# Reading the interface between a nanobody and toxin CcdB

The starting design is a 120-residue nanobody aimed at CcdB, a toxin from Spirochaetaceae.

Target sequence: MEQFDILYNKNKSSKNDVPYLINLQSDPMNILATTVVAPLRKTSKYSEQILTKLHIPITINNIDYTIFTSELASIPTNIIGDKVLNANYLRQDCTEAIDLLFTGF

Starting nanobody: EVQLVESGGGLVQPGGSLRLSCTTSTSKFLIITMGWYRQAPGKQRELVASIDMVGNTNYADSMKGRFTISRDNARNTVFLEMNNLTTEDTAVYYCNALALSRGLETYQYWGQGTQVTVSS

A model of the two together, with the target as the first chain:
Amino acid sequence: MEQFDILYNKNKSSKNDVPYLINLQSDPMNILATTVVAPLRKTSKYSEQILTKLHIPITINNIDYTIFTSELASIPTNIIGDKVLNANYLRQDCTEAIDLLFTGF
Amino acid sequence: EVQLVESGGGLVQPGGSLRLSCTTSTSKFLIITMGWYRQAPGKQRELVASIDMVGNTNYADSMKGRFTISRDNARNTVFLEMNNLTTEDTAVYYCNALALSRGLETYQYWGQGTQVTVSS
């Protein structure tokens, strides 16, 4: 699992609302068996909650999702599914979004 | 980097209670998750409880509702309220903070540990 990997969410309580996760953890070795993620939600279901620059669009299999970088969590790796793709091309967008959290935009 | 200040450990009789606290300080990191881990002699370090920046909690099954984690984001402080303690809770308890830099690097920081001893 690498930073910016898009992965399936296996958590039964949330996977219908959050089908994918983006891995933001940079260190692959972790004795805590957890990783830092942000959720991906369907853009059409959350359009009124999306803030430009803070939330990042991504298309997976012709469906539009949004990365909610403001909802960072550290979750157990055993509820993280297989890799779908790597979104390293979004590194700058993710950096700018996280920077907004530091400054309070 | 991130400094962690722990307090609240000590000696307590079975059935007793303790409250641990840990304060992080940093100007360069977002503290994503704070938590408590413990390590008894001869055992591996194990999660006790963790809480993320939006308040989601995670407890090890063995805590059975006896422990409560809470977080004061304004002070970057995490608390662990431990009730109905038994000798099996005797361990060194470590504060942990998972931090994210503006450059999207993640780091884990550990406290030096505080001893909790449950003994009659």
């Amino acid at each position: 699992m690498e930073q910016f990997d898009i992965l399936y969410n296996k958590n039964k309580s949330s996977k219908n609302d959050v089908p994918y996760l983006i891995n933001l953890q940079s260190d692959p070795m972790n004795i805590l068996a957890t990783t830092v993620v942000a959720p991906l939600r369907k853009t059409s279901k959350y359009s009124e909650q999306i803030l430009t620059k803070l939330h990042i669009p991504i298309t997976i299999n012709n469906i539009d999702y949004t990365i909610f970088t403001s909802e960072l969590a550290s979750i157990p790796t055993n509820i993280i599914g297989d890799k779908v793709l790597n979104a390293n091309y979004l590194r700058q967008d993710c950096t700018e979004a996280i920077d907004l959290l530091f400054t309070g935009f | 980097e991130v400094q962690l200040v722990e307090s609240g450990g000590g000696l307590v009789q079975p059935g007793g209670s303790l409250r641990l606290s840990c304060t992080t300080s940093t100007s360069k990191f977002l503290i994503i998750t704070m938590g408590w881990y413990r390590q008894a002699p001869g055992k591996q370090r194990e999660l006790v409880a963790s809480i993320d920046m939006v308040g989601n909690t995670n407890y090890a099954d063995s805590m059975k509702g006896r422990f409560t984690i809470s977080r004061d984001n304004a002070r970057n402080t995490v608390f662990l309220e431990m009730n109905n303690l038994t000798t099996e809770d005797t361990a060194v308890y470590y504060c942990n903070a998972l931090a994210l830099s503006r450059g999207l690097e993640t780091y884990q920081y550990w406290g030096q540990g505080t001893q909790v001893t449950v003994s009659s």

Residues are numbered sequentially along each chain, with no antibody scheme. Every structure and binding outcome here is computed, and none is measured.

The binder's CDR3 makes most of the contacts. Its L100, R102 and L104 meet the target's C-terminal helix, while E105 and T106 hydrogen bond to the target's loop residue S26. In CDR1, L30 rests against that helix too, and I32 and T33 lie along target residues L72 to S74. The binder's framework residues Y37 and W110 cover the target's L32.

## The base of CDR3 and the M29–L32 patch

The first mutant combines Y107F and Q108L. The binder's Y107 has no steady contact, while Q108 hydrogen bonds to the target's N30 and leans on L32. With these mutations engineered in, the target is predicted to find a tighter partner. L108 gives up the hydrogen bond and nestles against the target's M29 and L32, and F107 grazes M29. Nearby contacts shift too: the binder's I32 trades A73 for V36, Y37 moves from L32 to I31, T33 gains a hydrogen bond to S74, and E105 loses its bond to S26. This greasy patch probably suits leucine better than glutamine, though either mutation could be responsible. Both carry forward.

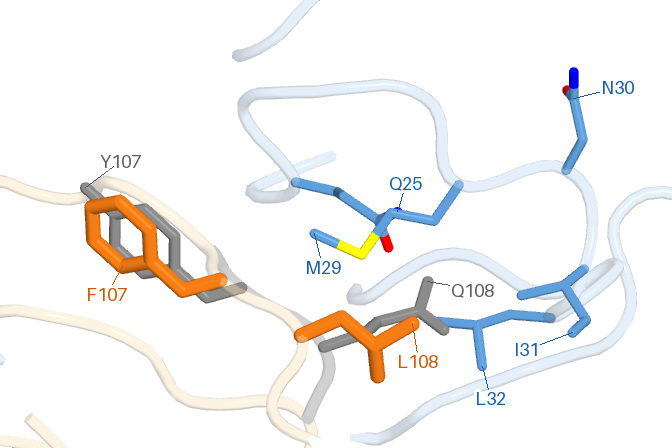
Q108L and Y107F near target M29, N30 and L32, with old side chains gray, new ones orange and target residues blue. These views use one predicted model apiece and draw its polar contacts as dashes; the discussion ignores those that don't recur across predictions.

Next come G103W and L108V. The binder's G103 skims the target's R91, and L108 sits on M29 and L32. In the model, this mutant underperforms the best design so far by a wide margin, with no reliable placement on the target. Tryptophan may crowd a turn that needs glycine, or valine may be too short for the patch.

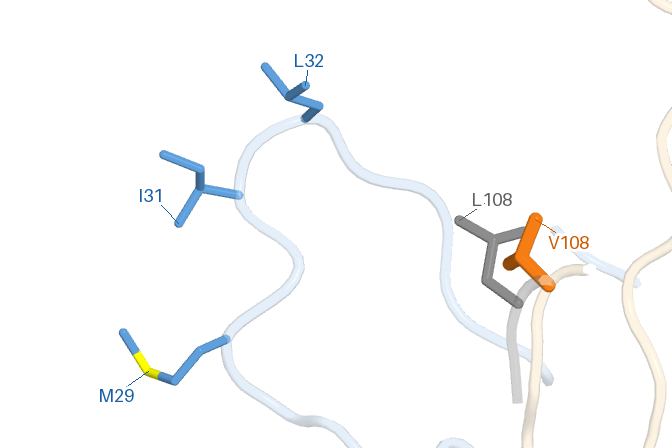
L108V beside target M29, I31 and L32.

## CDR1 and the neighboring CDR3 side chains

K28M and T33H both fall in CDR1, where K28 brushes the target's F102 and T33 contacts and hydrogen bonds to S74. Assuming the binder acquires both, the complex is expected to be about as stable as before. M28 remains peripheral, while H33 keeps the bond to S74 and also reaches the target's L32. An added contact does not guarantee a gain, and neither mutation is kept.

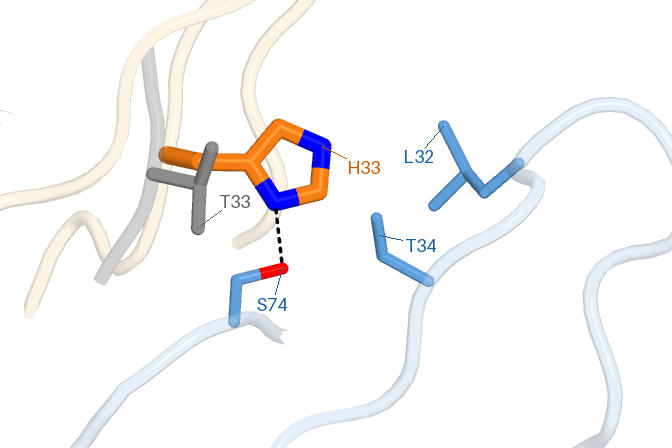
T33H among target L32, T34 and S74.

I32M changes a binder residue lodged against the target's V36 and L72. Set against the best design so far, its predicted binding is far inferior, and its position on the target is uncertain. Both side chains are hydrophobic, so shape is the likely issue: compact, branched isoleucine may fit where a longer, floppier methionine does not.

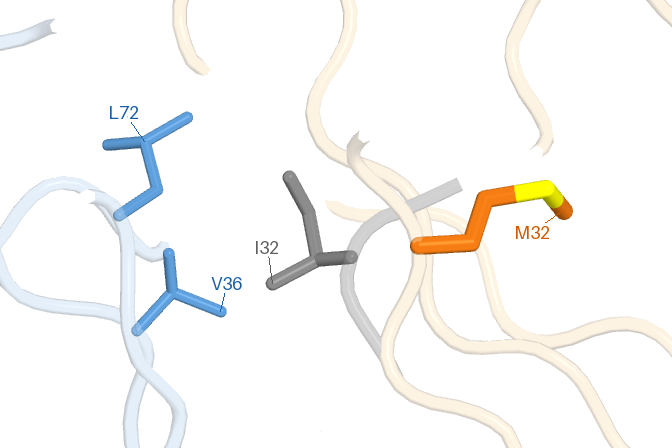
I32M, laid onto the earlier design's pose, with target V36 and L72.

S27N and F107P alter two lightly engaged binder residues, with S27 just reaching the target's F102 and F107 just reaching M29. With both in place, the binder appears in the model to fall far behind, and no dependable pose emerges. Such faint contacts explain little. Proline could distort the base of CDR3, but S27N cannot be ruled out.

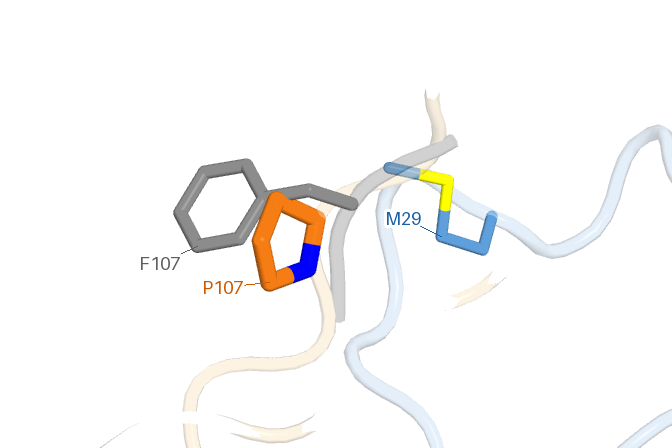
F107P next to target M29.

The following mutant carries R102F and T106Q. The binder's R102 forms a salt bridge with the target's D99 and lies against F102, while T106 touches Q25 and hydrogen bonds to S26 through backbone and side chain. This binder is predicted to engage the target much less tightly, without a convincing pose. Phenylalanine cannot make the salt bridge, and glutamine may be too long for threonine's close-range bonds. Either could account for the drop.

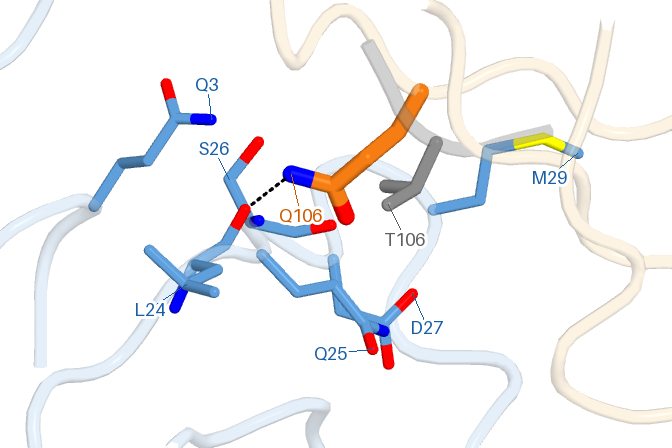
T106Q at the target loop containing Q25, S26 and D27.

L98R replaces a CDR3 leucine surrounded by the target's M29, L32 and V36. If it is introduced, the target is expected to find a far looser partner. The model cannot place this mutant with confidence, probably because a long, charged side chain is costly to bury among hydrophobic neighbors.

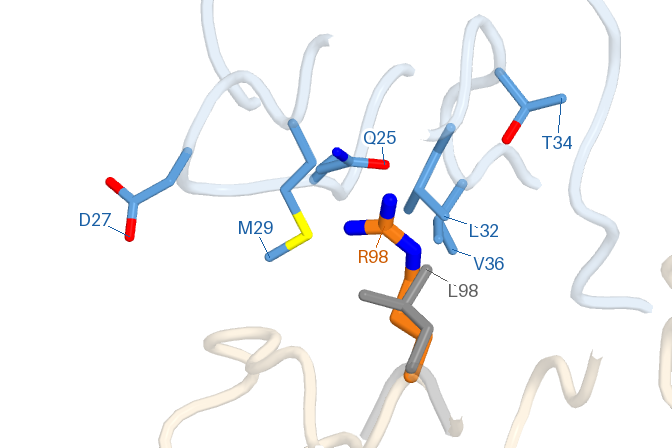
L98R, laid onto the earlier design's pose, near target M29, L32 and V36.

Now take T33Q with L100M. The binder's T33 hydrogen bonds to the target's S74, and L100 touches I98. Carrying this pair, the binder outperforms the best design so far in predicted binding. Q33 stays against S74 but now hydrogen bonds to the target's T34, and M100 keeps I98 while adding L24. Extra reach plausibly helps at one or both sites, although their contributions cannot be separated. Both mutations are retained.

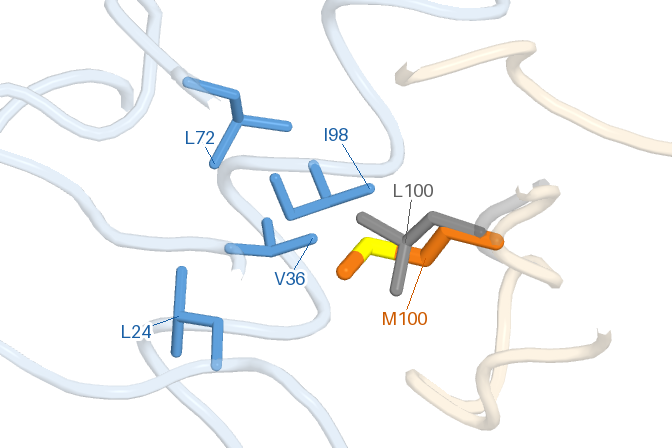
L100M among target L24, V36, L72 and I98.

## The target's loops and C-terminal helix

E105Q removes a negative charge on the binder that sits close to the target's equally negative D27. With this mutation, the modelled complex is about as stable as before. Q105 makes only glancing contact with S26 and D27. The repulsion may be mild at this edge of the interface, leaving little to gain. E105 stays.

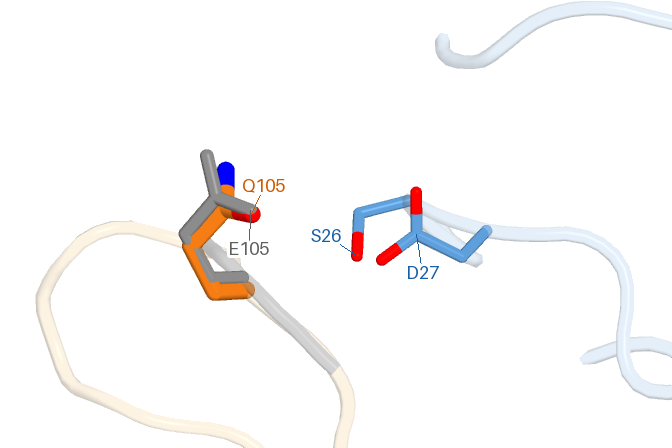
E105Q beside target S26 and D27.

L30D arrives with S101T. The binder's L30 rests on the target's L101 and F102, and S101 only brushes F102. Compared with the best design so far, computed binding is far inferior, and the pose is unresolved. Placing aspartate against a hydrophobic helix face is the likelier cause, though S101T may contribute.

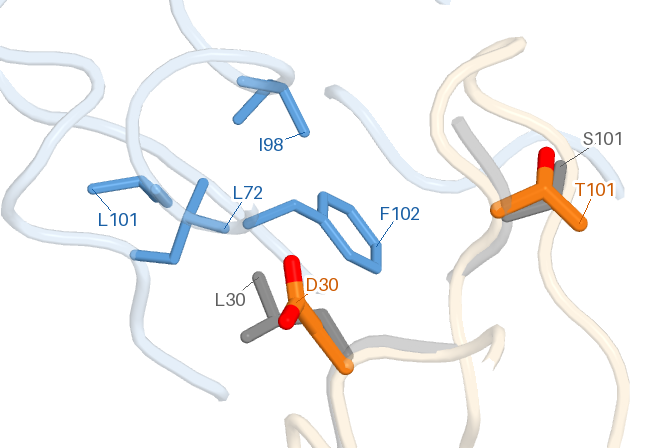
L30D and S101T, laid onto the earlier design's pose, near target I98, L101 and F102.

In CDR2, M53R changes a residue that lies against the target's L72. With it in place, the binder is predicted to outbind the best design so far. R53 preserves that contact and adds hydrogen bonds to the backbone of the target's S70 and L72, while the binder's M100 now touches L72 as well. Arginine seems to suit this loop because its stem can stand in for methionine while its tip donates bonds to backbone carbonyls. R53 carries forward.

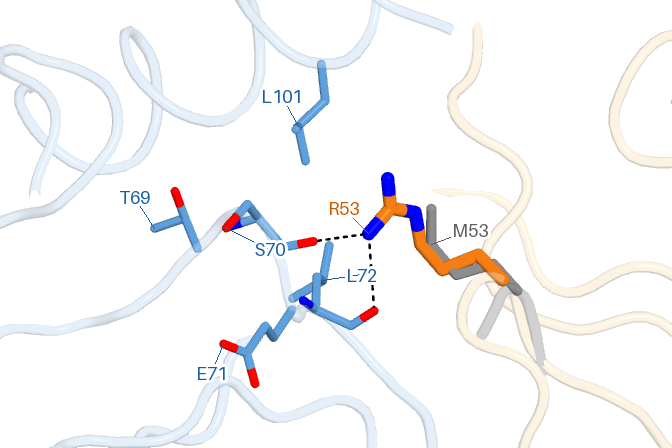
M53R against target S70, E71 and L72.

L104I alters a well-surrounded binder residue. L104 fits among the target's F4, C94, T95 and I98, and its backbone hydrogen bonds to Q3. The mutant is expected to engage the target far less tightly, and it has no trustworthy pose. Isoleucine is the same size but branches closer to the backbone, which may spoil the pocket fit or the loop's shape.

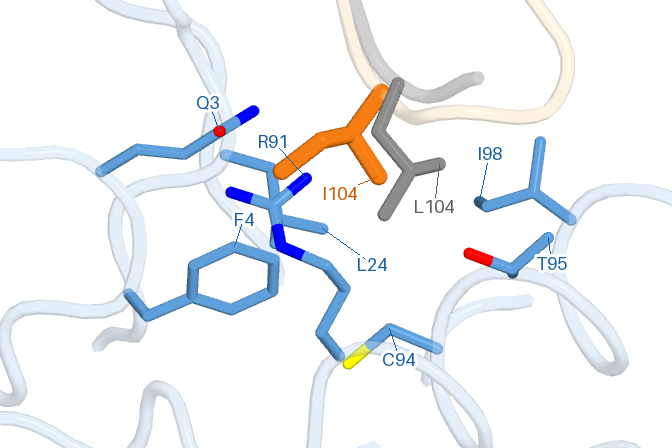
L104I, laid onto the earlier design's pose, among target Q3, F4, C94, T95 and I98.

Q33Y is paired with R102M. The binder's Q33 bonds to the target's T34 and touches S74, while R102 pairs with D99 and contacts F102. Given these mutations, the target is predicted to find a much looser partner, whose placement is unclear. Methionine cannot form the salt bridge, and tyrosine may be too bulky for its site. The result does not tell these explanations apart.

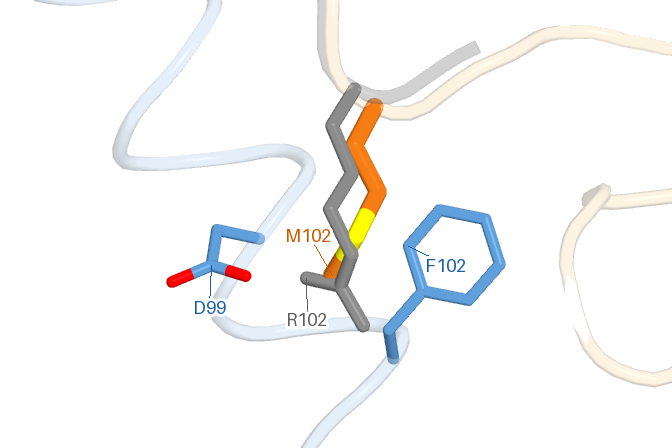
R102M beside target D99 and F102.

## The rim of the interface

F107L swaps a binder ring that only grazes the target's M29. In the model, it underperforms the best design so far by a large margin and has no well-defined pose. The contacts do not explain this. The ring may support CDR3 itself, which would also fit the earlier result with proline.

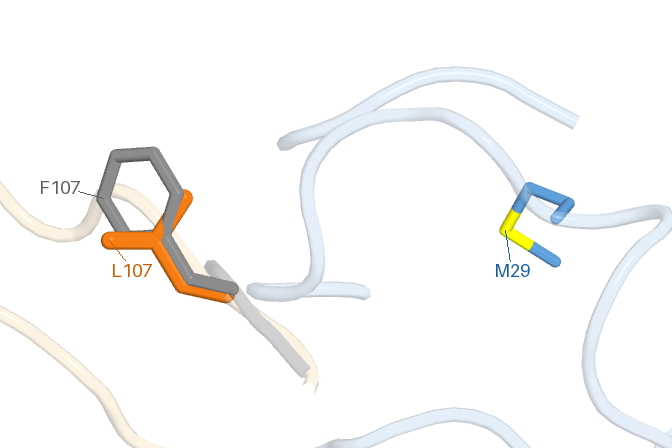
F107L near target M29.

F29L makes the same swap in CDR1, where F29 is at the fringe of the target's F102. Assuming the binder acquires it, the complex is predicted to be much less stable. L29 still skims F102, so again the contacts offer no explanation. Perhaps phenylalanine helps hold CDR1 in shape.

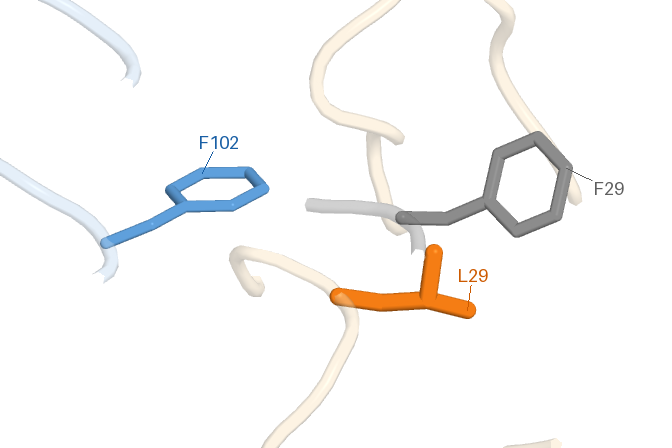
F29L near target F102.

S27F and E105S change binder residues that lightly touch the target's F102 and S26, respectively. Against the best design so far, this mutant's computed binding is far inferior, and no clear pose is found. Because glutamine was tolerated at 105, the bulky ring at 27 is a reasonable suspect, but neither mutation is tested alone.

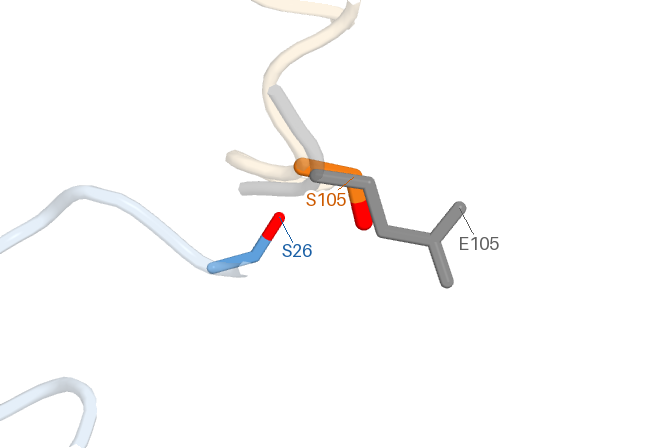
E105S, laid onto the earlier design's pose, beside target S26.

## CDR3 from tip to base

R102H comes with E105L. The binder's R102 holds the salt bridge to the target's D99 and meets F102, while E105 brushes S26. With both in place, the binder appears in the prediction to trail far behind, lacking a settled pose. Histidine is shorter and mostly uncharged, so it probably cannot maintain the bridge. Leucine may also be ill suited to the polar edge.

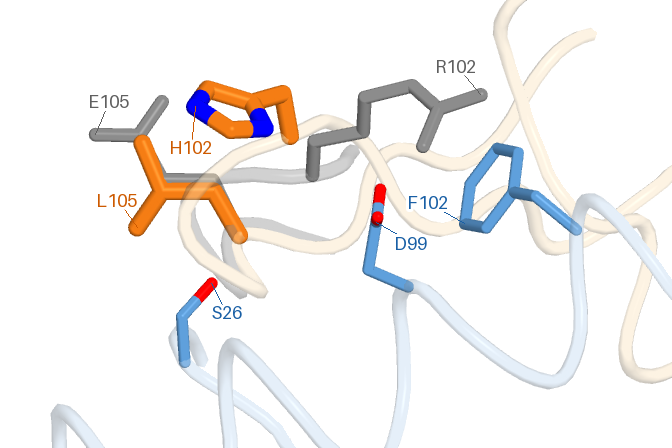
R102H and E105L, laid onto the earlier design's pose, with target S26, D99 and F102.

L30S and L104Q replace two binder leucines, the first on the target's L101 and F102, the second in the pocket of F4, C94, T95 and I98. This mutant is predicted to engage the target much less tightly, and how it would sit is uncertain. Polar side chains probably give up hydrophobic burial at one or both sites.

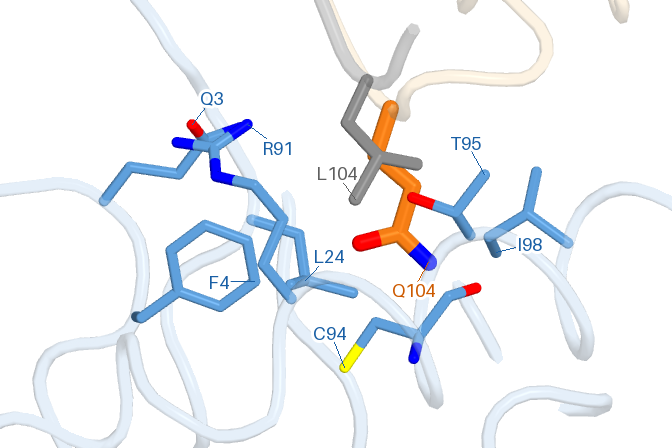
L104Q, laid onto the earlier design's pose, among target F4, C94, T95 and I98.

Another mutant joins S101T to L108P. The binder's S101 is marginal to the target's F102, and L108 covers M29 and L32. If both are engineered in, the target is expected to find a far looser partner, with no credible pose. Proline would shorten the side chain and constrain the backbone, though S101T, never tested alone, remains a possible cause.

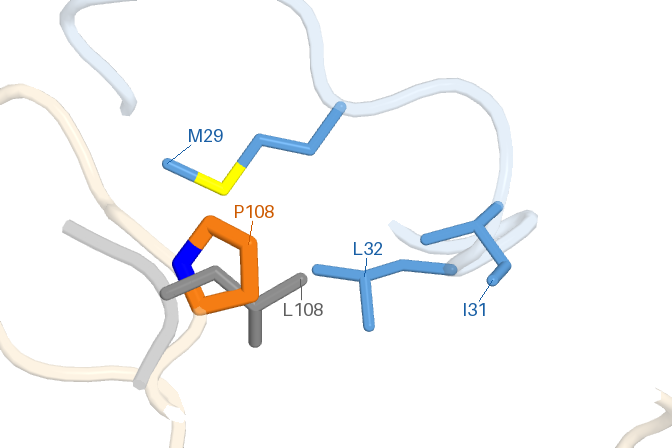
L108P beside target M29, I31 and L32.

## What CcdB wants from a binder

The best design overall carries T33Q, M53R, L100M, Y107F and Q108L. It is predicted to bind far better than the starting design, although confidence in its modelled interface is only moderate.

Final nanobody: EVQLVESGGGLVQPGGSLRLSCTTSTSKFLIIQMGWYRQAPGKQRELVASIDRVGNTNYADSMKGRFTISRDNARNTVFLEMNNLTTEDTAVYYCNALAMSRGLETFLYWGQGTQVTVSS

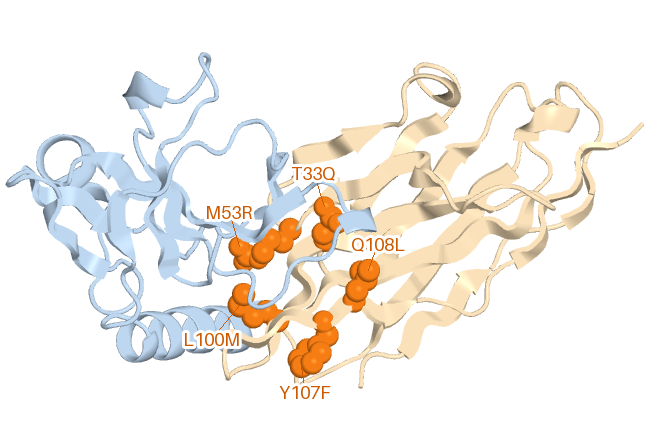
The final complex, with the target pale blue, the binder pale orange and side chains that differ from the start as orange spheres.

The predictions favor well-fitted hydrophobic side chains across the center. The binder's L104 fills the pocket between the target's F4 and C-terminal helix, L30 covers L101 and F102, and M100 spans L24, L72 and I98. Its I32 meets V36 and L72, while L98 and L108 share the M29–L32 patch, with Y37 and W110 alongside on I31. Shape matters, since even I32M and L104I are strongly disfavored.

Around that center, the predictions favor polar groups with specific partners. The binder's R53 reaches the backbone of the target's S70 and L72, Q33 bonds to T34, T106 to S26, and D52 to the backbone of S74. R102 pairs with D99, and every mutant lacking it fares far worse, though each also carries another mutation.

The predictions argue against charged or polar residues on the hydrophobic patches, and more tentatively against proline at the base of CDR3. They also favor keeping the binder's F29 and F107, which hardly meet the target yet cannot be exchanged for leucine without a large predicted loss.